The target is phage antitermination protein Q, which helps bacterial RNA polymerase read through transcription terminators.

Target sequence: MLNITQVRSMLADWGEYIQRGAEHGSNNSIFGMIQKYGGVIIQNNNSGNDPYIANSDVLEVDRIVNELLQSDCKSDQTMARILVIHYGITGSAAKKQAIYHISAPTYDSYLGKGVSYVRGCLNALVRKPA

Its site is a largely helical surface with a hydrophobic centre and polar edges, and the starting design against it was a 72-residue helical minibinder.

Starting sequence: SNQEDNREFLFILIGKNRVLRIEASPDPNSPEARASYRKTRIALAKALIEYASTQPSKKLRRAYYRDALDAL

This is the structural model for those sequences.
């Protein structure tokens, strides 16, 4: 069973994964969503020489967050957005809140919910993998 | 749709972050960095204008329109 510290570490690894634009081939991935806007891609300035290979844990976190982003529930979408902002973007929480137009109470509340949700999903897989 | 709105939001989020990272890079004035910066800013501004127009909140519409002006 994963504790909260382990889940935060996996989310941090996932955040690095989405920043570097490593492709592991899912239409539901956050990187697949980038193609809609005309080829603005996450560039690796050392193209082909610094591949980030996502492990299975990172890919599972990516799947969970993408399911939240695609949910019809607004609170699920907000949890997912704040997970992307918190873990996928460098900088202080206060700076991010200003840049992305999110109040501090909303940011803190949904960050806590999002981390707990991901932990619950990952622990459900450990208990009942099939 | 919610899915389309989220895709637009994520594009804007990634674009804003890339602009900031290029500005903070150790060699922001190389020809490749300058070309990438200009392309990213233009695409970001277009996406921000589009996203702002779909927002029901007047406060958010103004915030995203201002973001688009700042990107240019």
């Amino acid at each position: 069973m994963l504790n909260i510290t382990q889940v935060r570490s996996m989310l941090a690894d996932w955040g690095e994964y989405i920043q570097r634009g490593a492709e592991h081939g899912s239409n539901n991935s956050i990187f697949g969503m980038i193609q809609k806007y005309g080829g603005v891609i996450i560039q690796n300035n050392n193209s082909g020489n610094d591949p980030y290979i996502a492990n299975s844990d990172v890919l599972e976190v990516d799947r969970i967050v993408n399911e939240l982003l695609q949910s019809d529930c607004k609170s699920d979408q907000t949890m997912a957005r704040i997970l992307v902002i918190h873990y996928g973007i460098t900088g202080s929480a206060a700076k991010k809140q200003a840049i992305y137009h999110i109040s501090a109470p909303t940011y803190d509340s949904y960050l806590g919910k999002g981390v707990s949700y991901v932990r619950g999903c990952l622990n459900a897989l450990v208990r009942k993998p099939a | 749709s919610n899915q389309e709105d989220n895709r637009e939001f994520l594009f804007i989020l990634i674009g804003k972050n890339r602009v900031l990272r290029i500005e903070a890079s150790p060699d922001p004035n190389s020809p490749e960095a300058r070309a990438s910066y200009r392309k990213t800013r233009i695409a970001l501004a277009k996406a921000l204008i589009e996203y702002a127009s779909t927002q029901p909140s007047k406060k958010l519409r103004r915030a995203y329109y201002r973001d688009a002006l700042d990107a240019l």

At the start, binder helix 1 laid Phe9, Leu10, Leu13 and Ile14 against a target patch that included Ile34, Leu69, Ile85, Ile89 and Tyr100. Binder Asp5 and Asn6 made polar contacts with target Arg81, while binder helix 3 met target His101. All structures and binding effects described here were predicted by computation, and none was measured.

## Design 1

Arg18Ser + Ser36Asp + Arg38Glu left predicted binding essentially unchanged. In binder helix 1, Arg18 had only grazed target Ile41 and Ile42, and serine was similarly peripheral. In helix 2, Asp36 gained packing against target Ile41 and a hydrogen bond to target Gln43, while position 38 stayed out of contact. The additions brought no net benefit, so the start remained the running best.

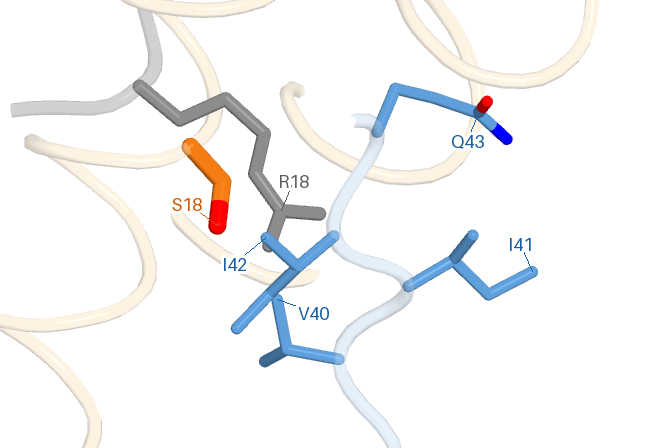
Arg18Ser near target Val40, Ile41, Ile42 and Gln43, with the old side chain gray, the new one orange and target residues blue. Here and below, any dashes link polar atoms that lie close in one sampled model; the description keeps to bonds found in a majority of the models.

## Design 2

With Lys16Tyr + Arg21Lys + Asp67Asn, predicted binding improved. Binder Lys21 formed a salt bridge with target Glu23, where arginine had merely brushed target Gln19. Tyr16 lay against target Ile99, giving up lysine's hydrogen bond to that residue's backbone. Asn67 in helix 3, whose amide can donate a hydrogen bond, now bonded to that backbone as well as to target His101. The pose shifted, and binder Phe9 and Ile12 gained contact with target Tyr100. The credit could not be divided, and all three changes were carried forward.

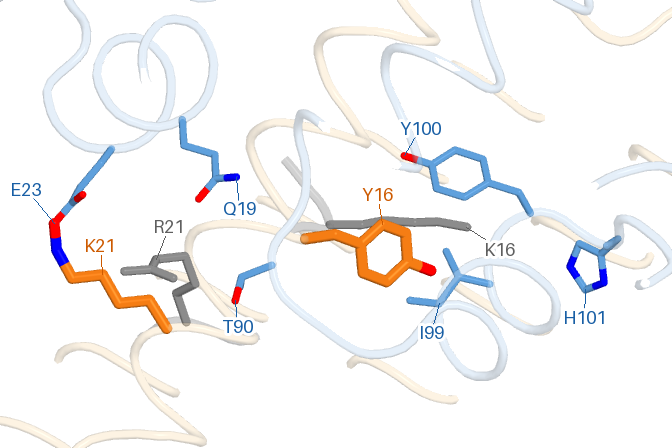
Lys16Tyr + Arg21Lys with target Gln19, Glu23, Ile99 and Tyr100.

## Design 3

The predicted effect of Gln3Met + Arg7Glu + Leu20Met was negative. Along binder helix 1, Glu7 gained a hydrogen bond to target Tyr37, Met20 settled against target Lys95, and position 3 remained free. However, binder Arg18 lost the hydrogen bond it made to the backbone of target Ala22 in the running best, which may have outweighed those gains.

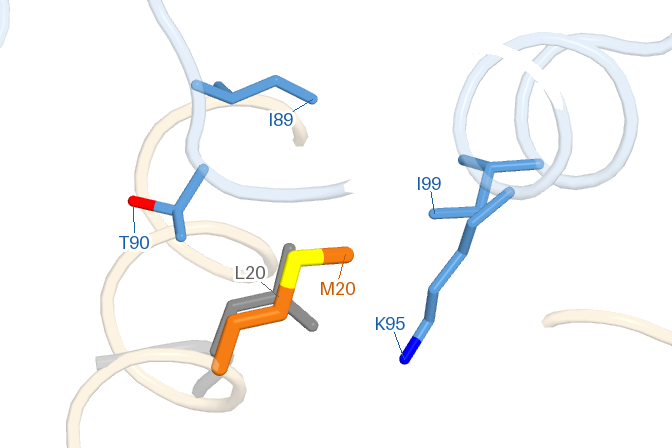
Leu20Met beside target Ile89, Thr90, Lys95 and Ile99.

## Design 4

Arg7Lys + Leu10Ser + Tyr16Arg was predicted to diminish binding greatly. The binder could not be placed reliably, so its new contacts were unknown. Leu10 had rested on target Phe31 and Tyr16 on target Ile99, while Arg7 had no stable partner. Polar replacements probably suited those hydrophobic contacts poorly.

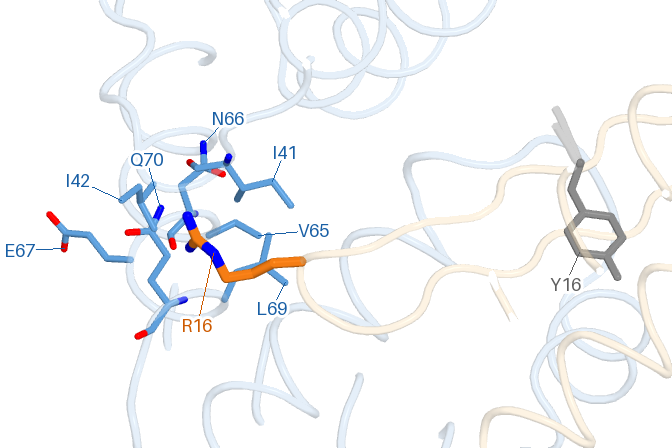
Tyr16Arg, with the variant overlaid on the earlier design's pose and target Ile41, Ile42, Val65 and Leu69 among the residues drawn.

## Design 5

Leu10Phe + Phe11Tyr + Ile14Met reduced predicted binding. Binder position 10 traded target Phe31 for Ile30, Ile34, Leu69 and Val84. Tyr11 reached target Tyr37, and Met14 kept target Ile34 while adding Ile42. Yet the binder moved, and its Asn17 and Arg18 lost hydrogen bonds to the target backbone at Gly88 and Ala22. Extra bulk may have displaced helix 1 from these polar anchors.

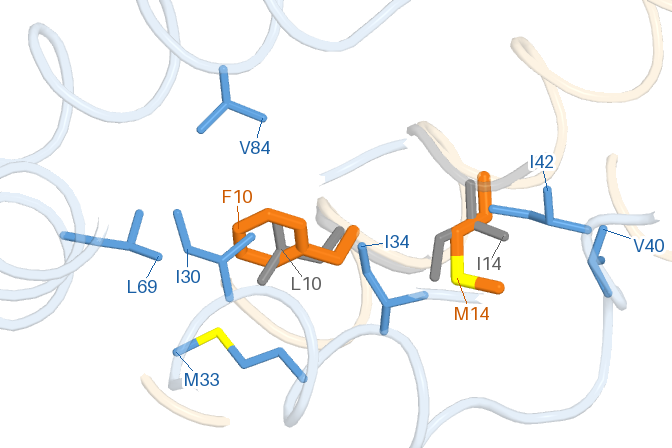
Leu10Phe + Ile14Met among target Ile30, Ile34, Ile42, Leu69 and Val84.

## Design 6

For Phe9Gln + Phe11Trp + Arg18Asn, the predicted effect was strongly negative, and no dependable pose emerged. Binder Phe9 had spanned target Arg81, Val84, Ile85 and Tyr100, a pocket that polar glutamine would probably fill poorly. Shortening Arg18 may also have cost its bond to target Ala22, whereas Phe11 had no steady contact to lose.

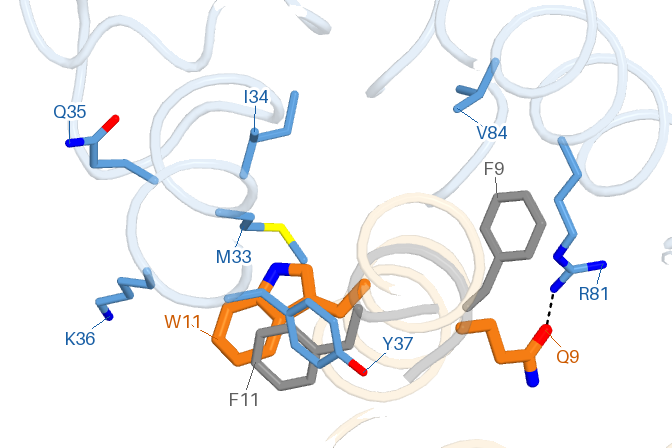
Phe9Gln + Phe11Trp with target Met33, Ile34, Tyr37, Arg81 and Val84.

## Design 7

After Asn2Asp + Gln3His + Asn6Glu, predicted binding was reduced. Binder Asn6 had hydrogen-bonded to target Arg81 and the backbone of target Leu69, but Glu6 lay against target Met33 in a shifted pose. Glutamate is longer and lacks asparagine's donor group, which may explain the loss. Binder positions 2 and 3 made little or no contact either way, and Arg18 again lost its bond to target Ala22.

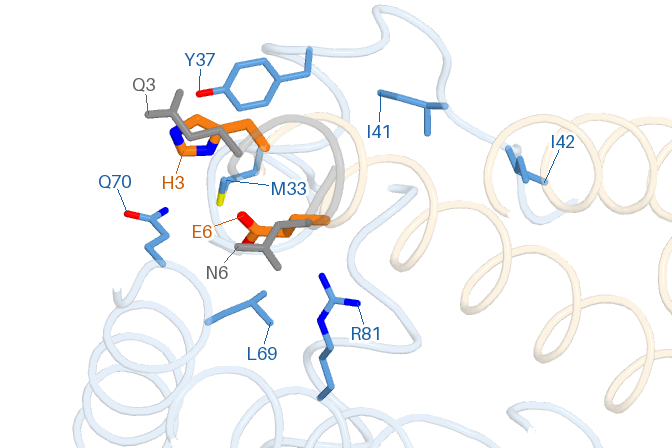
Gln3His + Asn6Glu with target Met33, Tyr37, Leu69 and Arg81.

## Design 8

Phe9Gln + Leu13Ala + Ile14Leu sharply reduced predicted binding and left the binder's placement uncertain. Besides removing the Phe9 ring, it trimmed binder Leu13, which had covered target Val84 and Ile89, and reshaped Ile14, which had met target Ile34. Losing hydrophobic surface on neighbouring turns of helix 1 was the likely cause.

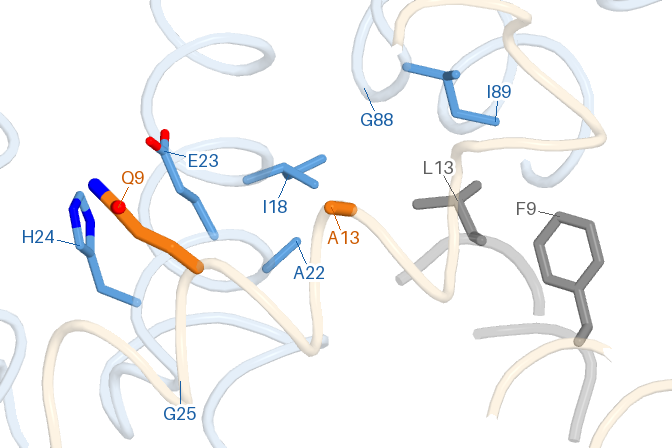
Phe9Gln + Leu13Ala, with the variant superimposed on the earlier design's pose and target Ile18, Ala22, Gly88 and Ile89 in view.

## Design 9

Ile12Leu + Ser36Glu + Tyr51Phe was predicted to boost binding greatly. Binder Leu12 sat against target Tyr100 as isoleucine had, and binder Tyr16 gained contact with the same ring. In helix 2, Phe51 lost tyrosine's hydrogen bond to target Arg81 and only skimmed it, while position 36 stayed off the interface. Leucine favours helices more than isoleucine does and may have fitted better, but these contacts did not explain so large a gain. All three changes entered the running best.

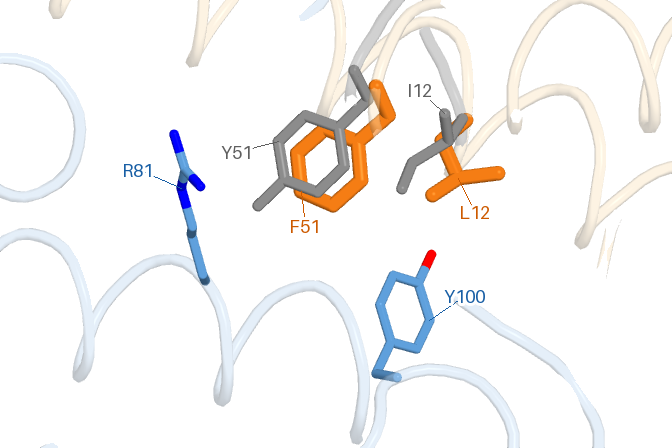
Ile12Leu + Tyr51Phe beside target Arg81 and Tyr100.

## Design 10

Asp5Glu + Tyr16Ala + Leu60Thr had a negative predicted effect. Binder Glu5 preserved the salt bridge with target Arg81, and Thr60 gave up only a faint contact with target His101. Ala16 still touched target Ile99 but no longer reached Tyr100. The pose also shifted, with binder Leu10, Phe11 and Ile14 each losing some packing despite gains elsewhere. The tyrosine ring may have helped seat the helix.

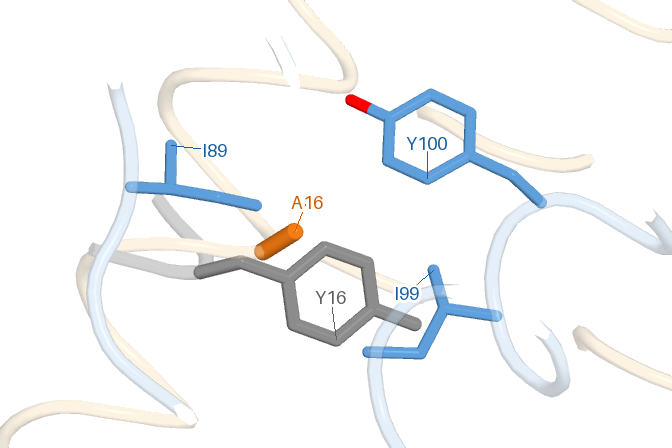
Tyr16Ala near target Ile89, Ile99 and Tyr100.

## Design 11

With Phe9Val + Arg18Leu + Leu20Lys, predicted binding was greatly reduced, and the complex could not be modelled with confidence. Valine kept binder position 9 hydrophobic but was probably too short to span the pocket between target Arg81 and Tyr100. The Leu18 side chain could offer no hydrogen bond to target Ala22, while binder Leu20 had been marginal to the interface.

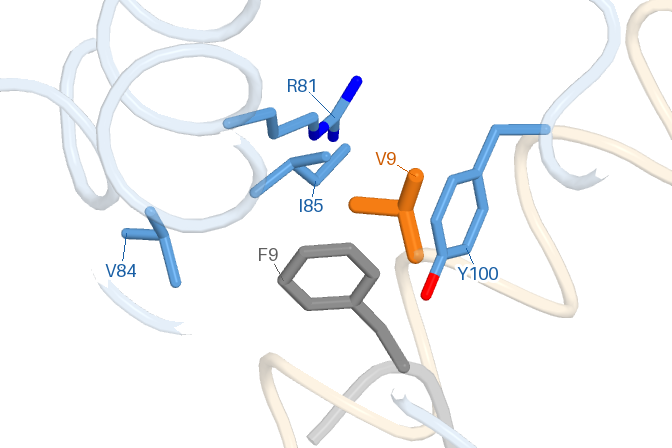
Phe9Val with target Arg81, Val84, Ile85 and Tyr100.

## Design 12

The predicted effect of Asn2Gln + Gln3Ile + Lys21Gly was strongly negative. Binder Gln2 retained the hydrogen bond to target Gln77, but Ile3 left target Tyr37 and Gly21 abolished the salt bridge with target Glu23. The bridge from binder Asp5 to target Arg81 disappeared too. Losing charge pairs at both ends of helix 1 plausibly loosened it, and glycine may have destabilised the helix itself.

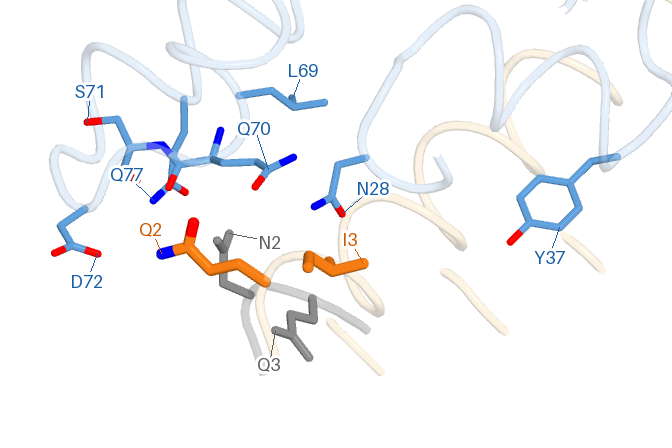
Asn2Gln + Gln3Ile with target Asn28, Tyr37, Gln70 and Gln77.

## Design 13

Asn6Met + Phe9Leu + Lys39Gln was predicted to diminish binding severely, with no trustworthy pose. Methionine's side chain could not reproduce the hydrogen bonds from binder Asn6 to target Leu69 and Arg81, and leucine offered less surface than the Phe9 ring. Either seemed a likelier cause than replacing binder Lys39, which had no lasting target contact.

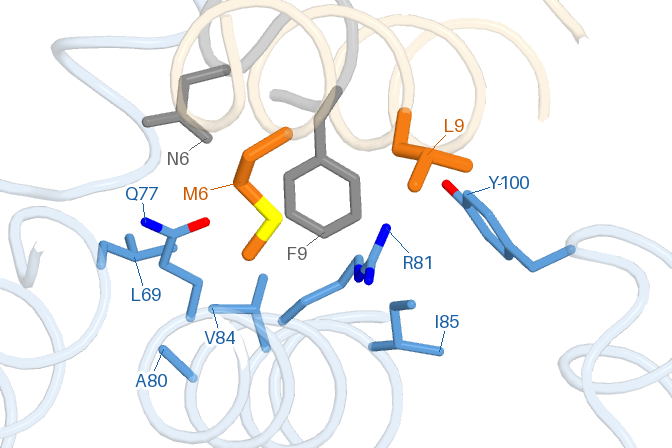
Asn6Met + Phe9Leu with target Leu69, Arg81, Val84, Ile85 and Tyr100.

## Design 14

Glu23Pro + Lys39Tyr + Ala63Gln greatly reduced predicted binding. Binder Gln63 leaned on target His101 as alanine had, and position 39 remained free. Binder Glu23 had only grazed target Lys95, so the direct contacts explained little. Proline may have distorted the end of helix 1, or glutamine may have crowded helix 3. Elsewhere, binder Asn67 lost its bond to target Ile99, and binder Leu10 and Phe11 lost packing.

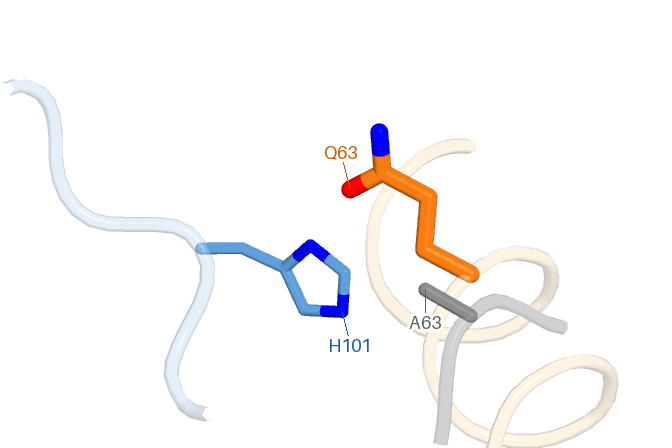
Ala63Gln beside target His101.

## Design 15

For Leu10Val + Leu12Met + Leu13Ile, the predicted effect was large and negative. Binder Val10 kept target Ile30, Phe31 and Ile34 but fell short of Met33 and Leu69. Met12 scarcely reached target Tyr100, and Ile13 exchanged target Phe31 for Tyr100. All three replacements were hydrophobic, suggesting that shape mattered here, perhaps along with the lower helix preference of valine and isoleucine.

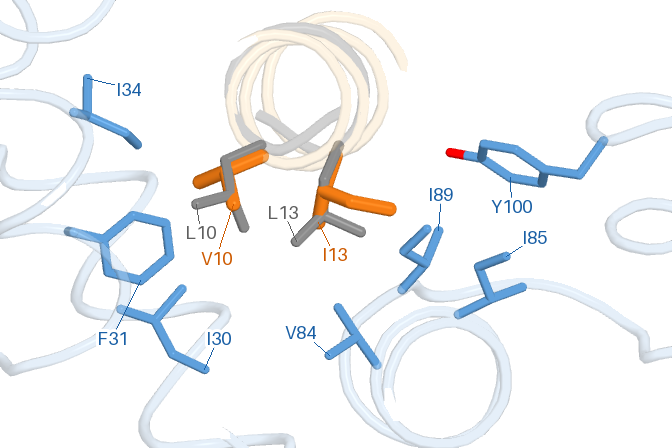
Leu10Val + Leu13Ile among target Ile30, Phe31, Ile34, Val84, Ile89 and Tyr100.

## Design 16

Following Leu10Ser + Ile14Ala + Arg18Leu, predicted binding was sharply reduced, and no reliable placement was found. Binder Leu10 had filled the patch around target Phe31, and Ile14 had touched target Ala22, Phe31 and Ile42. The small replacements probably left that surface poorly covered, compounding the removal of the hydrogen-bonding Arg18 from the binder.

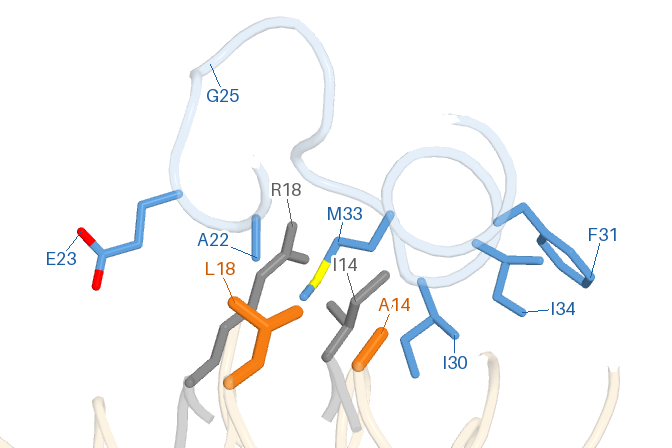
Ile14Ala + Arg18Leu with target Ala22, Glu23, Phe31 and Ile34.

## Design 17

Tyr16Ile + Arg18Leu + Leu60Phe had a strongly negative predicted effect, leaving the binding geometry unresolved. The binder lost the ring that had lain on target Ile99 and Tyr100, along with the arginine that had bonded to target Ala22. Both losses could have contributed, as could added bulk at binder position 60, previously just within reach of target His101.

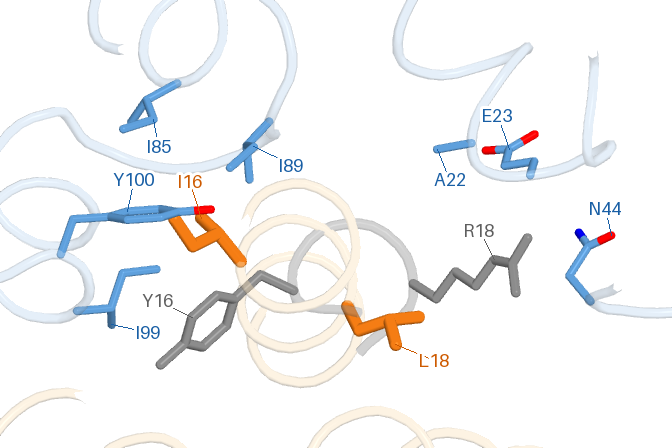
Tyr16Ile + Arg18Leu, with the variant placed on the earlier design's pose and target Ala22, Glu23, Ile99 and Tyr100 shown.

## Design 18

Glu36Val + Tyr64Leu + Asn67Glu was predicted to diminish binding greatly, and its pose was uncertain. In helix 3, binder Tyr64 had nestled against target Tyr100 and His101 and hydrogen-bonded to the former's backbone, while binder Asn67 had bonded to target Ile99 and His101. Neither new side chain could donate a hydrogen bond, which probably undermined this edge of the interface. Binder Glu36 had made no steady contact.

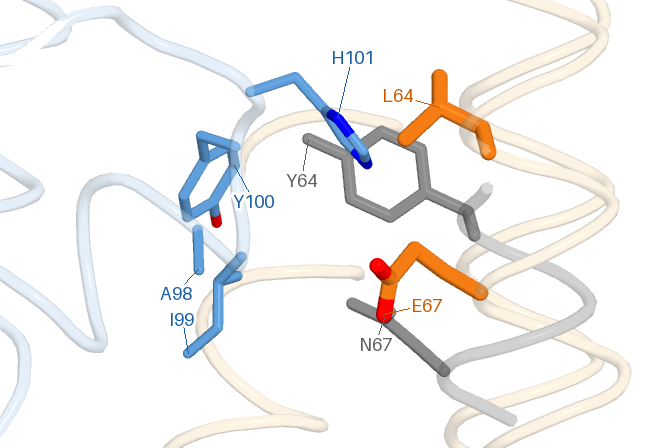
Tyr64Leu + Asn67Glu with target Ala98, Ile99, Tyr100 and His101.

## What the target wants

Design 9 was the best overall, with a confidently modelled interface and greatly improved predicted binding relative to the start. It carried Ile12Leu + Lys16Tyr + Arg21Lys + Ser36Glu + Tyr51Phe + Asp67Asn.

Final sequence: SNQEDNREFLFLLIGYNRVLKIEASPDPNSPEARAEYRKTRIALAKALIEFASTQPSKKLRRAYYRNALDAL

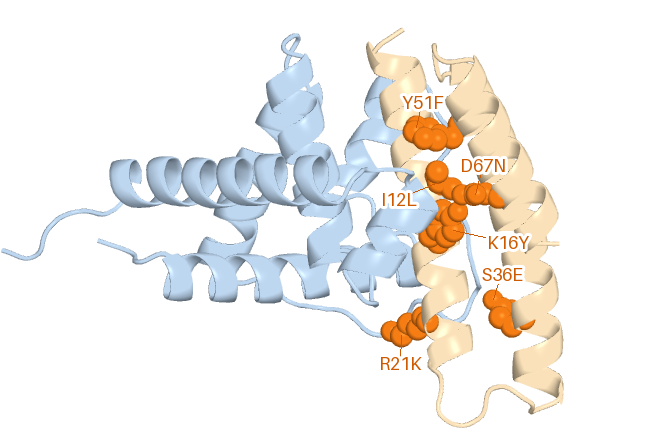
The whole final complex, with the target pale blue, the binder pale orange and side chains that differ from the start as orange spheres.

Because changes always came in groups, preferences at single positions remained inferences. The predictions favoured a closely fitted hydrophobic face on binder helix 1. Phe9 occupied the pocket formed by target Arg81, Val84, Ile85 and Tyr100, and every design that replaced it lacked a reliable pose. Binder Leu10, Leu13 and Ile14 supplied aliphatic packing around target Phe31, while binder Leu12 and the aromatic Tyr16 covered target Tyr100.

Around that core, the predictions favoured specific polar partners. Near the start of helix 1, these were an acid at binder position 5 for target Arg81 and a short amide at 6 for target Arg81 and the Leu69 backbone. Farther along, binder Asn17 and Arg18 bonded to the target backbone, and Lys21 paired with target Glu23. Arg18 had been replaceable in the starting design, so its value seemed to depend on forming that bond. On helix 3, the favoured set was a small Ala63 with the hydrogen-bond donors Tyr64 and Asn67, facing target Ile99 to His101.

The predictions argued against small or polar residues in the core, extra bulk at binder position 10, and glycine or proline late in helix 1. Even conservative hydrophobic swaps could be costly, and new peripheral contacts did not improve predicted binding when established backbone hydrogen bonds were lost.